# Tuning a minibinder against a fish fatty-acid binding protein

The starting design is a helical minibinder of 82 residues that rests two helices against a mostly helical patch of its target, a cytosolic fatty-acid binding domain protein from Clupeoidei. All structures and outcomes here are computed, not measured in experiments.

Target sequence: MAEKFVGTWKLVKSENFEDYLKELGVGFAKRQIACKVKPSMTISVDADGTINVQTERKDMKFKLNEEFEVTTGDDRKTKNVVKLDNGVLVQRQTWEGKEMTIERELVSDKLVTKLKIGEVVAVRTFEKEA

Starting design: ELIDEKEFARLFMEANLDREMMIELLEELLERIDRQLARSGNSRRRNRRLRRMKRFLRRLLREVRRGNMRQVRRIMRRALRQ

A model of the two together, with the target as the first chain:
């Protein structure tokens, strides 16, 4: 199930990302700069079910349905659980009594990522690198 | 809000943007500063801070446009040392 997300993905479209970052409390300068970054992301799955997500700057490793900790790029120390729900990879992230959700879904061979905090939704679309 | 030069320099260098993205970012920031300076009712202190940031970003944009990345790095390192 998670194997369909395996690959190297490049950001090709970003919608409402600055407002999402603002809702997270990310400062003005960092928001402006972050909106210009077009990251590549590599997803792999080990034989034991461990999912690896790698970018130019950090790695993240986790198993579905098992809580893990991540310090985010904007320095939040977060607790996370990732579940697979009807083909959608759903990550719930919590910190300091707050929460956000990341949903990842394949739509027409594109990796569509929705970042949700409160009423704010950002959509970031990735294409597989050929 | 206003940009701290040291914080901006750190973030800008870490982002490793290509030249076109650097130009786009700097042009957008300068447009924002100009809009803020055009508003009435700003304090003298706020306008002084805006004009200082404008000078910093304009210098940076000039060197990025010239492709003078050695000078861009020098400007950023100086800002980091403040």
């Amino acid at each position: 199930m998670a194997e369909k997300f395996v690959g190297t993905w490049k950001l090709v479209k970003s919608e409402n990302f600055e407002d999402y970052l603002k809702e997270l409390g990310v400062g003005f300068a960092k928001r402006q700069i972050a909106c210009k970054v077009k990251p590549s992301m590599t997803i792999s799955v080990d034989a034991d079910g461990t999912i690896n997500v790698q970018t130019e700057r950090k790695d993240m490793k986790f198993k579905l349905n098992e809580e893990f900790e991540v310090t985010t790029g904007d320095d939040r120390k977060t607790k996370n659980v990732v579940k697979l729900d009807n083909g959608v990879l759903v990550q719930r992230q919590t910190w300091e009594g707050k929460e956000m959700t990341i949903e990842r879904e394949l739509v027409s061979d594109k990796l569509v990522t929705k970042l949700k905090i409160g009423e704010v939704v950002a959509v970031r679309t990735f294409e597989k690198e050929a | 809000e206003l940009i701290d030069e040291k914080e901006f320099a750190r973030l800008f260098m870490e982002a490793n943007l290509d030249r076109e993205m650097m130009i786009e970012l700097l042009e957008e920031l300068l447009e924002r500063i100009d809009r803020q300076l055009a508003r009435s009712g700003n304090s003298r202190r706020r306008n002084r801070r805006l004009r200082r940031m404008k000078r910093f970003l304009r210098r940076l944009l000039r060197e990025v446009r010239r492709g003078n990345m050695r000078q861009v790095r020098r400007i950023m390192r100086r800002a980091l040392r403040q």

From the binder's first helix, F8 and L11 press against target I33, L11 also meets target K30, and E14 forms a salt bridge with target R57. Two loop residues flank them: I3 lies on target A29, and L17 on target K36 and V37.

From the second helix, M21, E24, L25 and E28 surround target K36, both glutamates pairing with its charge. Binder L25 also reaches target Q32 and I33, while binder L29 and R32 lean on target F28. Each round makes several swaps in the baseline, the best design so far.

## Round 1

Does I3→L + F12→I + L25→E reduce binding to the target? Yes, predicted binding drops sharply.

The variant has no reliable pose, so its contacts are unknown. Binder I3 normally meets target A29, and F12 only grazes target I33. The harshest change chemically is at binder position 25, where a charge replaces a leucine nestled against target Q32, I33 and K36. Burying a carboxylate may be costly, though any of the swaps could contribute.

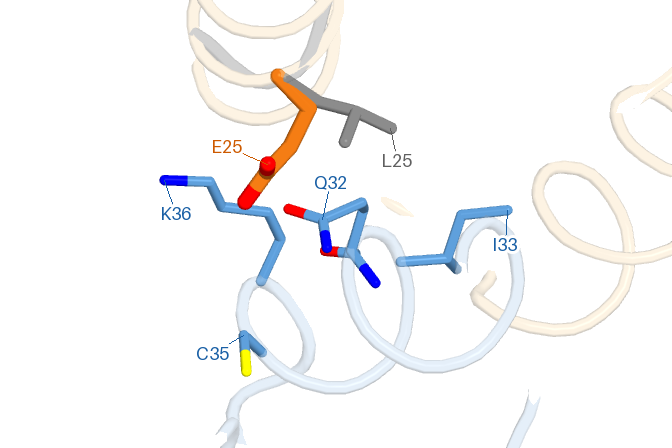
L25→E, overlaid on the earlier pose, with the old side chain gray, the new one orange, and target Q32, I33, C35 and K36 blue. Dashes in these pictures mark polar contacts in a single prediction; the text goes by what most predictions agree on, which may be fewer bonds.

## Round 2

Does L11→I + A15→T + L17→I weaken or strengthen the binder's grip? It greatly weakens the modelled grip.

The original residues line target K30, I33, K36 and V37, with binder A15 making only light contact. Every replacement branches close to the backbone, which may spoil that fit, but no dependable pose emerges to confirm it.

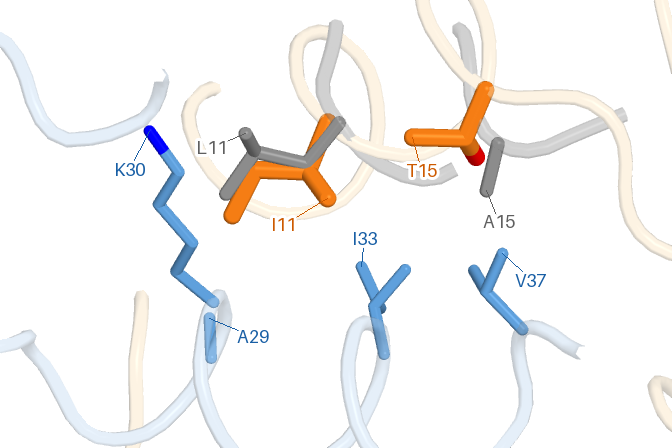
L11→I + A15→T, overlaid on the earlier pose, beside target A29, K30, I33 and V37.

## Round 3

Is E1→Y + I3→F deleterious to binding? Yes, it is predicted to be strongly deleterious.

In the binder's opening loop, F3 keeps the contact with target A29 and adds target F28, while Y1 loses the glutamate's faint touch on that ring. These contacts do not explain so large a loss.

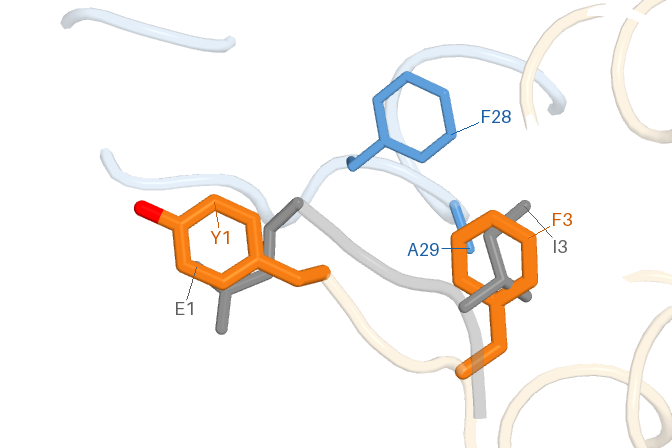
E1→Y + I3→F near target F28 and A29.

## Round 4

Following E1→D + L17→M + L25→V, how does the binder compare with the baseline? It is expected to bind far worse.

Binder D1 remains peripheral. M17 only skims target K36 and V37, where leucine sat firmly, and V25 no longer reaches target Q32. Binder L11 also lets go of target I33, and M21 of target K36, suggesting a general loosening.

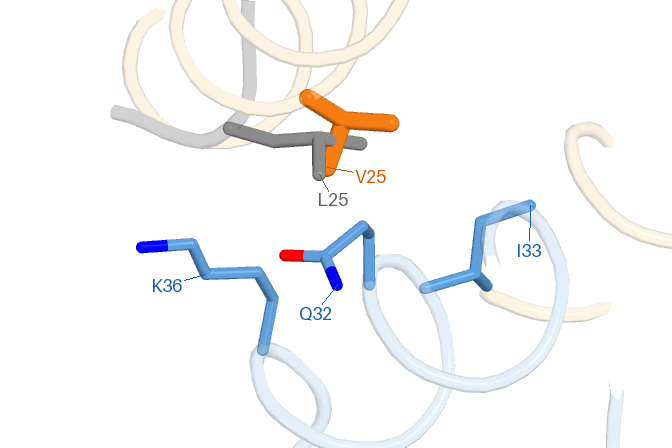
L25→V beside target Q32, I33 and K36.

## Round 5

Does I3→M + F8→I + E24→W reduce binding? Yes, computed binding falls steeply.

The swaps alter the side chain on target A29, take an aromatic ring off target I33 and remove a charge partner of target K36. With no trustworthy pose, their effects cannot be told apart.

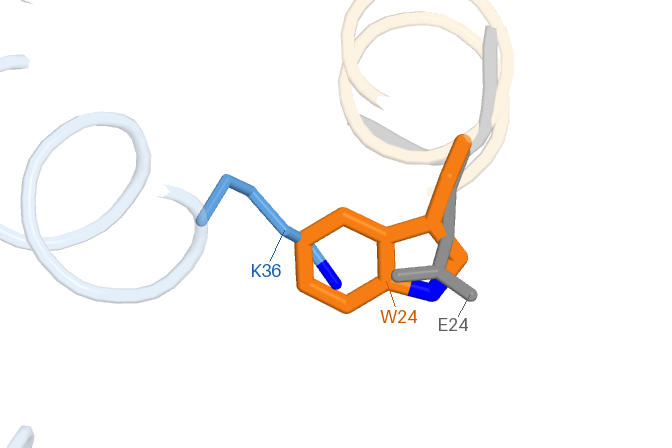
E24→W, overlaid on the earlier pose, beside target K36.

## Round 6

Would you expect F8→R + M21→S to weaken or strengthen the grip? The prediction is a much weaker grip.

Binder F8 covered target I33, and M21 lay along target K36. Charged arginine and small, polar serine are plausibly poor substitutes for that greasy surface, although the variant cannot be placed with confidence.

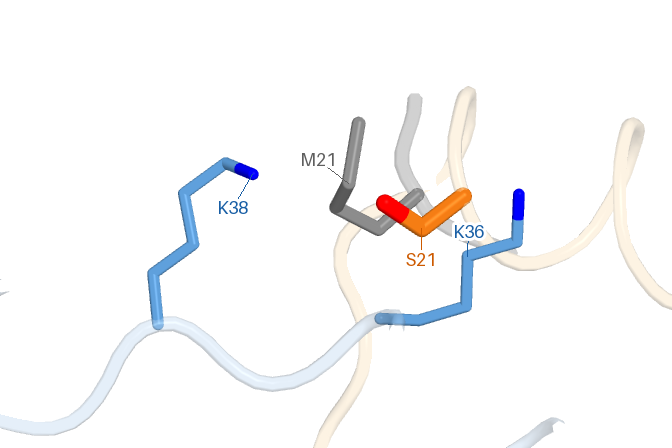
M21→S near target K36 and K38.

## Round 7

Is L11→G + L17→D harmful to binding? Yes, severely so in the prediction.

Glycine removes the side chain that met target K30 and I33, and it tends to destabilize helices. Aspartate brings a charge to the loop beside target K36 and nonpolar V37. Lost hydrophobic packing is a likely cause, but there is no firm pose to inspect.

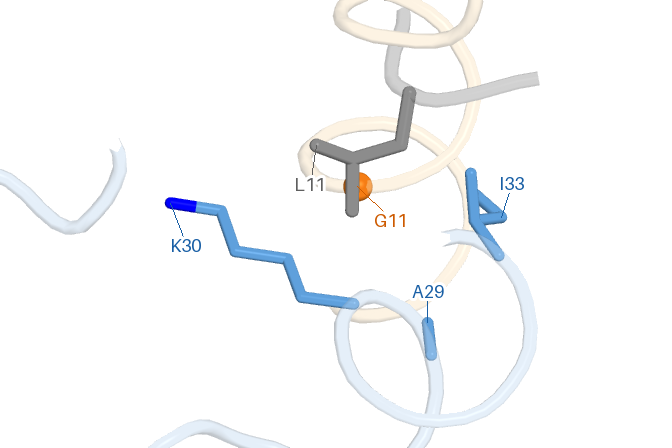
L11→G beside target A29, K30 and I33.

## Round 8

After I3→V + L11→I + L17→W, how does binding compare with the baseline? It is predicted to be far worse.

All three positions stay hydrophobic, yet no convincing pose remains. The target surface running from A29 to V37 may therefore need particular shapes as well as greasiness.

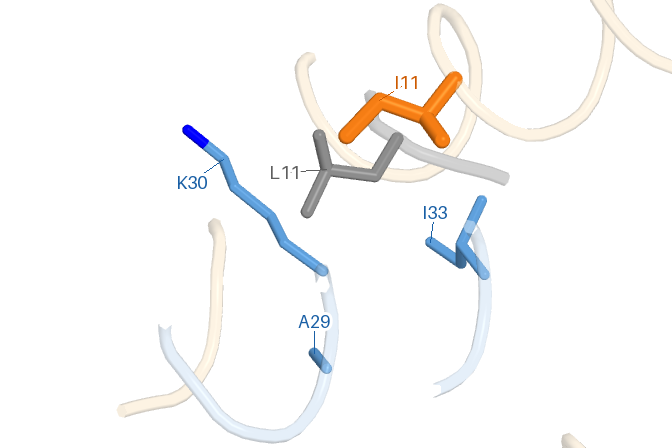
L11→I beside target A29, K30 and I33.

## Round 9

Does E1→V + E14→Q + A15→F reduce binding? Yes, it greatly reduces modelled binding.

Binder position 1 is marginal, but neutral Q14 cannot keep the salt bridge to target R57. F15 puts a large ring where alanine just brushed target I33 and V37, possibly crowding them. The pose is too uncertain to test either idea.

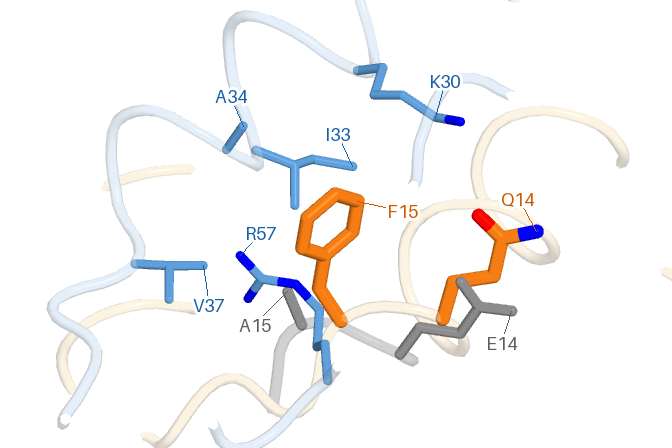
E14→Q + A15→F among target K30, I33, A34, V37 and R57.

## Round 10

Does E1→L + F8→M loosen or tighten the grip? It loosens the predicted grip by a wide margin.

Binder L1 gains packing against target F28 and A29, but M8 merely grazes target A29 and I33. The new contact at the edge seems unable to make up for losing phenylalanine on target I33.

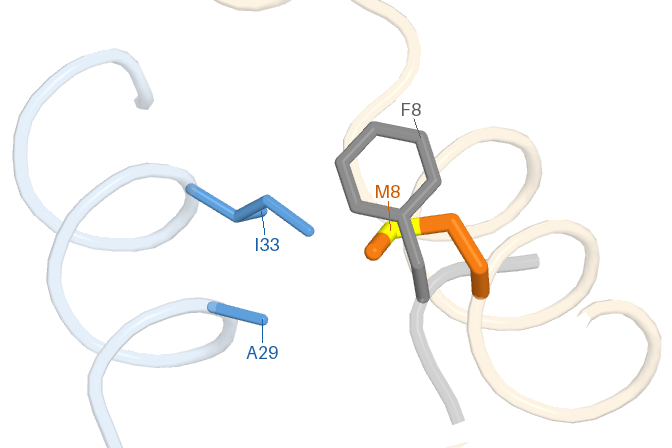
F8→M beside target A29 and I33.

## Round 11

Is L11→Q + E14→W deleterious to binding? Yes, the computed penalty is large.

Binder Q11 still meets target K30 and I33, while W14 rests against target R57 without the former salt bridge. Binder E1 gains a bridge to target R31, but I3, M21 and L25 lose their holds on target A29, K36 and I33, respectively. The damage appears to spread beyond the swapped positions.

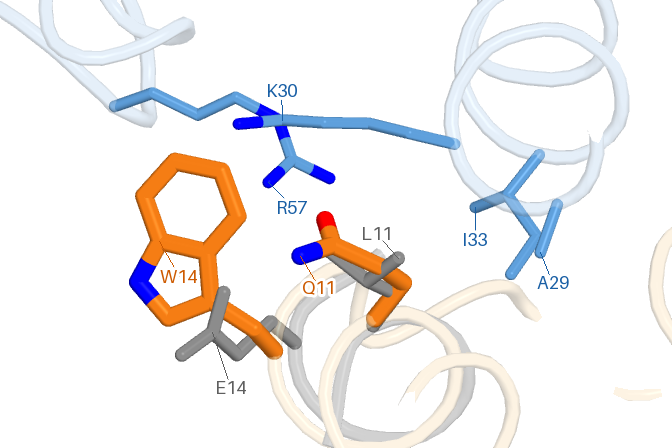
L11→Q + E14→W with target A29, K30, I33 and R57.

## Round 12

Following L11→E + E24→Q + E28→D, how does the binder compare with the baseline? It is expected to bind worse, so the starting design remains the baseline.

Binder E11 keeps target K30 but leaves I33, a poor partner for a charge. Q24 hardly reaches target K36, though D28 preserves its own salt bridge there. Binder E1 pairs with target R31, and E7 replaces I3 on target A29, apparently without making up the difference.

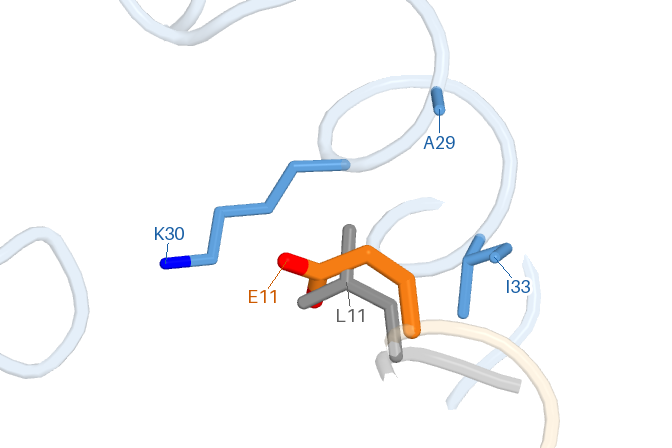
L11→E beside target A29, K30 and I33.

## Round 13

Does E1→M + F8→W + R32→I reduce binding? Yes, predicted binding is much lower.

Binder positions 1 and 32 both border target F28, and position 8 faces target I33. Tryptophan may be too bulky there, but without a credible pose the cause stays open.

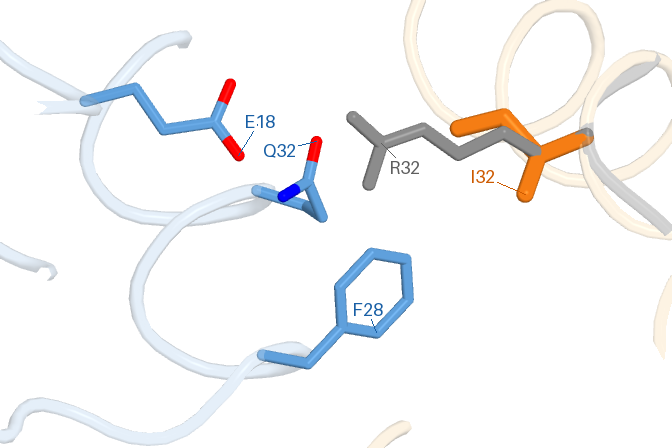
R32→I, overlaid on the earlier pose, near target E18, F28 and Q32.

## Round 14

Does R32→H + E63→N weaken or strengthen the grip? It strengthens the predicted grip, and both swaps enter the baseline.

Binder H32 lies against target F28, as arginine did, and its compact ring may suit that aromatic neighbour. Position 63, on the binder's third helix, has no lasting target contact before or after. The contacts do not reveal which swap helps.

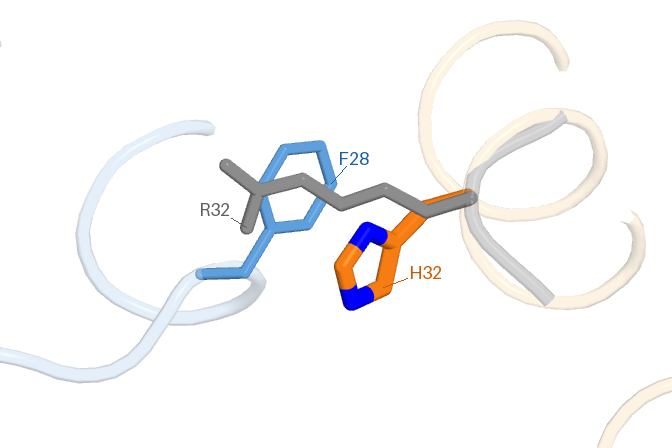
R32→H beside target F28, with the old binder overlaid on the new pose.

## Round 15

Is E24→Q + L25→V + E28→K deleterious to binding? No, it is predicted to be advantageous, and all three swaps join the baseline.

Both salt bridges to target K36 disappear. Binder Q24 instead hydrogen-bonds to that lysine and lies along it, K28 rests on target Q32, and V25 retains target Q32, I33 and K36. Binder F12 settles onto target I33 as L11 leaves it, and L29 loses target Q32.

Exposed salt bridges often contribute little, so rearranged packing may outweigh their loss. E24→Q and L25→V each appeared in a losing combination earlier, which shows how little a group's result says about one member.

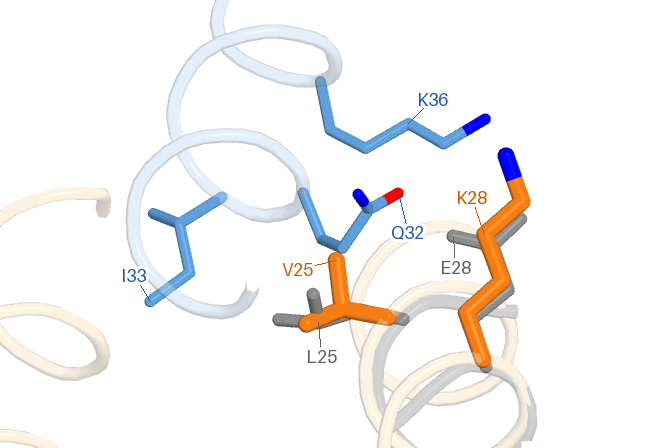
L25→V + E28→K beside target Q32, I33 and K36.

## Round 16

Following Q24→E + K28→P + L29→V, how does the binder compare with the baseline? It is predicted to bind comparably, and the swaps are not kept.

Binder E24 restores a salt bridge to target K36, position 28 shifts from target Q32 to F28, and V29 adds target Q32 to its contacts with F28 and A29. Binder I3 moves from target A29 to K30, where E7 also packs, and F8 gains target A29. However, L17 loses target V37 and M21 loses target K36. Gains and losses may cancel, even with a helix-straining proline.

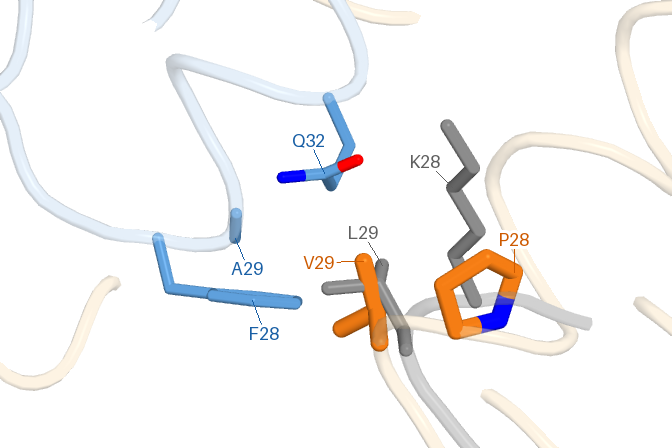
K28→P + L29→V near target F28, A29 and Q32.

## Round 17

Does Q24→E + K28→R + L29→V reduce binding? No, modelled binding holds, and the baseline is unchanged.

Binder E24 again pairs with target K36. R28 keeps target Q32 but brings positive charge near that same lysine, perhaps offsetting the gain. V29 trades target F28 for Q32 while retaining A29, and binder I3 and E7 gain packing against target K30.

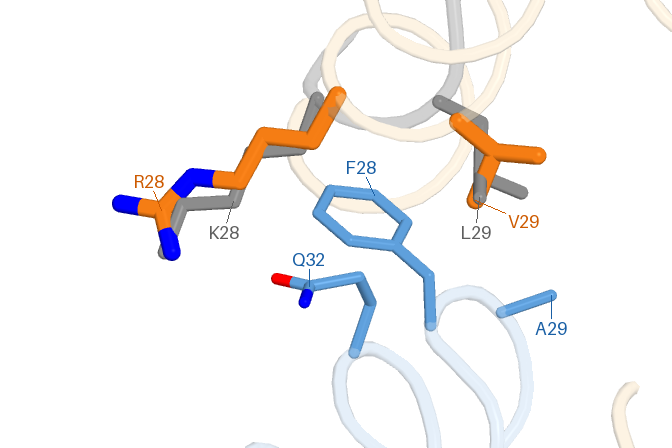
K28→R + L29→V near target F28, A29 and Q32.

## What this target wants

The best design overall comes from round 15. It carries E24→Q + L25→V + E28→K + R32→H + E63→N, has a confidently modelled interface and is predicted to bind better than the start.

Final design: ELIDEKEFARLFMEANLDREMMIQVLEKLLEHIDRQLARSGNSRRRNRRLRRMKRFLRRLLRNVRRGNMRQVRRIMRRALRQ

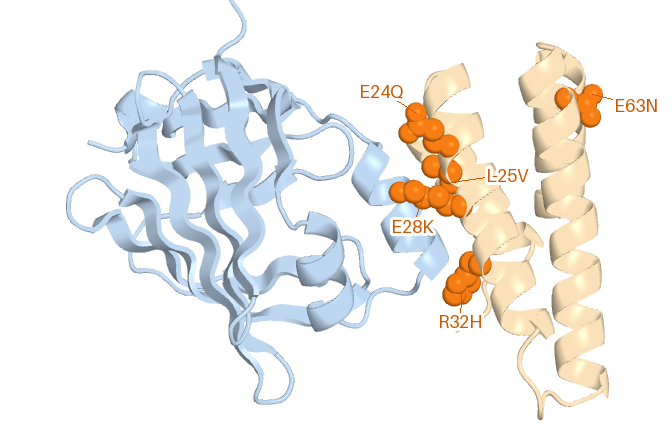
The final complex, with the target pale blue, the binder pale orange and side chains that differ from the start as orange spheres.

The predictions favor a closely fitted hydrophobic face: binder I3 on target A29, F8 and F12 on target I33, L11 on target K30, and L17 and M21 along target K36, with L17 also reaching target V37. Acidic binder residues complement it, E7 pairing with target K30 and E14 with target R57. Every combination that changes binder I3, F8, L11, E14 or L17 fares worse, although none of those swaps is tested alone.

The second helix allows more freedom. Here the predictions favor a polar partner for target K36 at binder position 24, a compact hydrophobic residue at 25, leucine or valine at 29, and histidine at 32 against target F28. Position 28 accepts varied side chains and need not be acidic. The predictions weigh against putting charges, glycine or bulkier rings into the hydrophobic face, and against assuming that one greasy side chain can stand in for another there.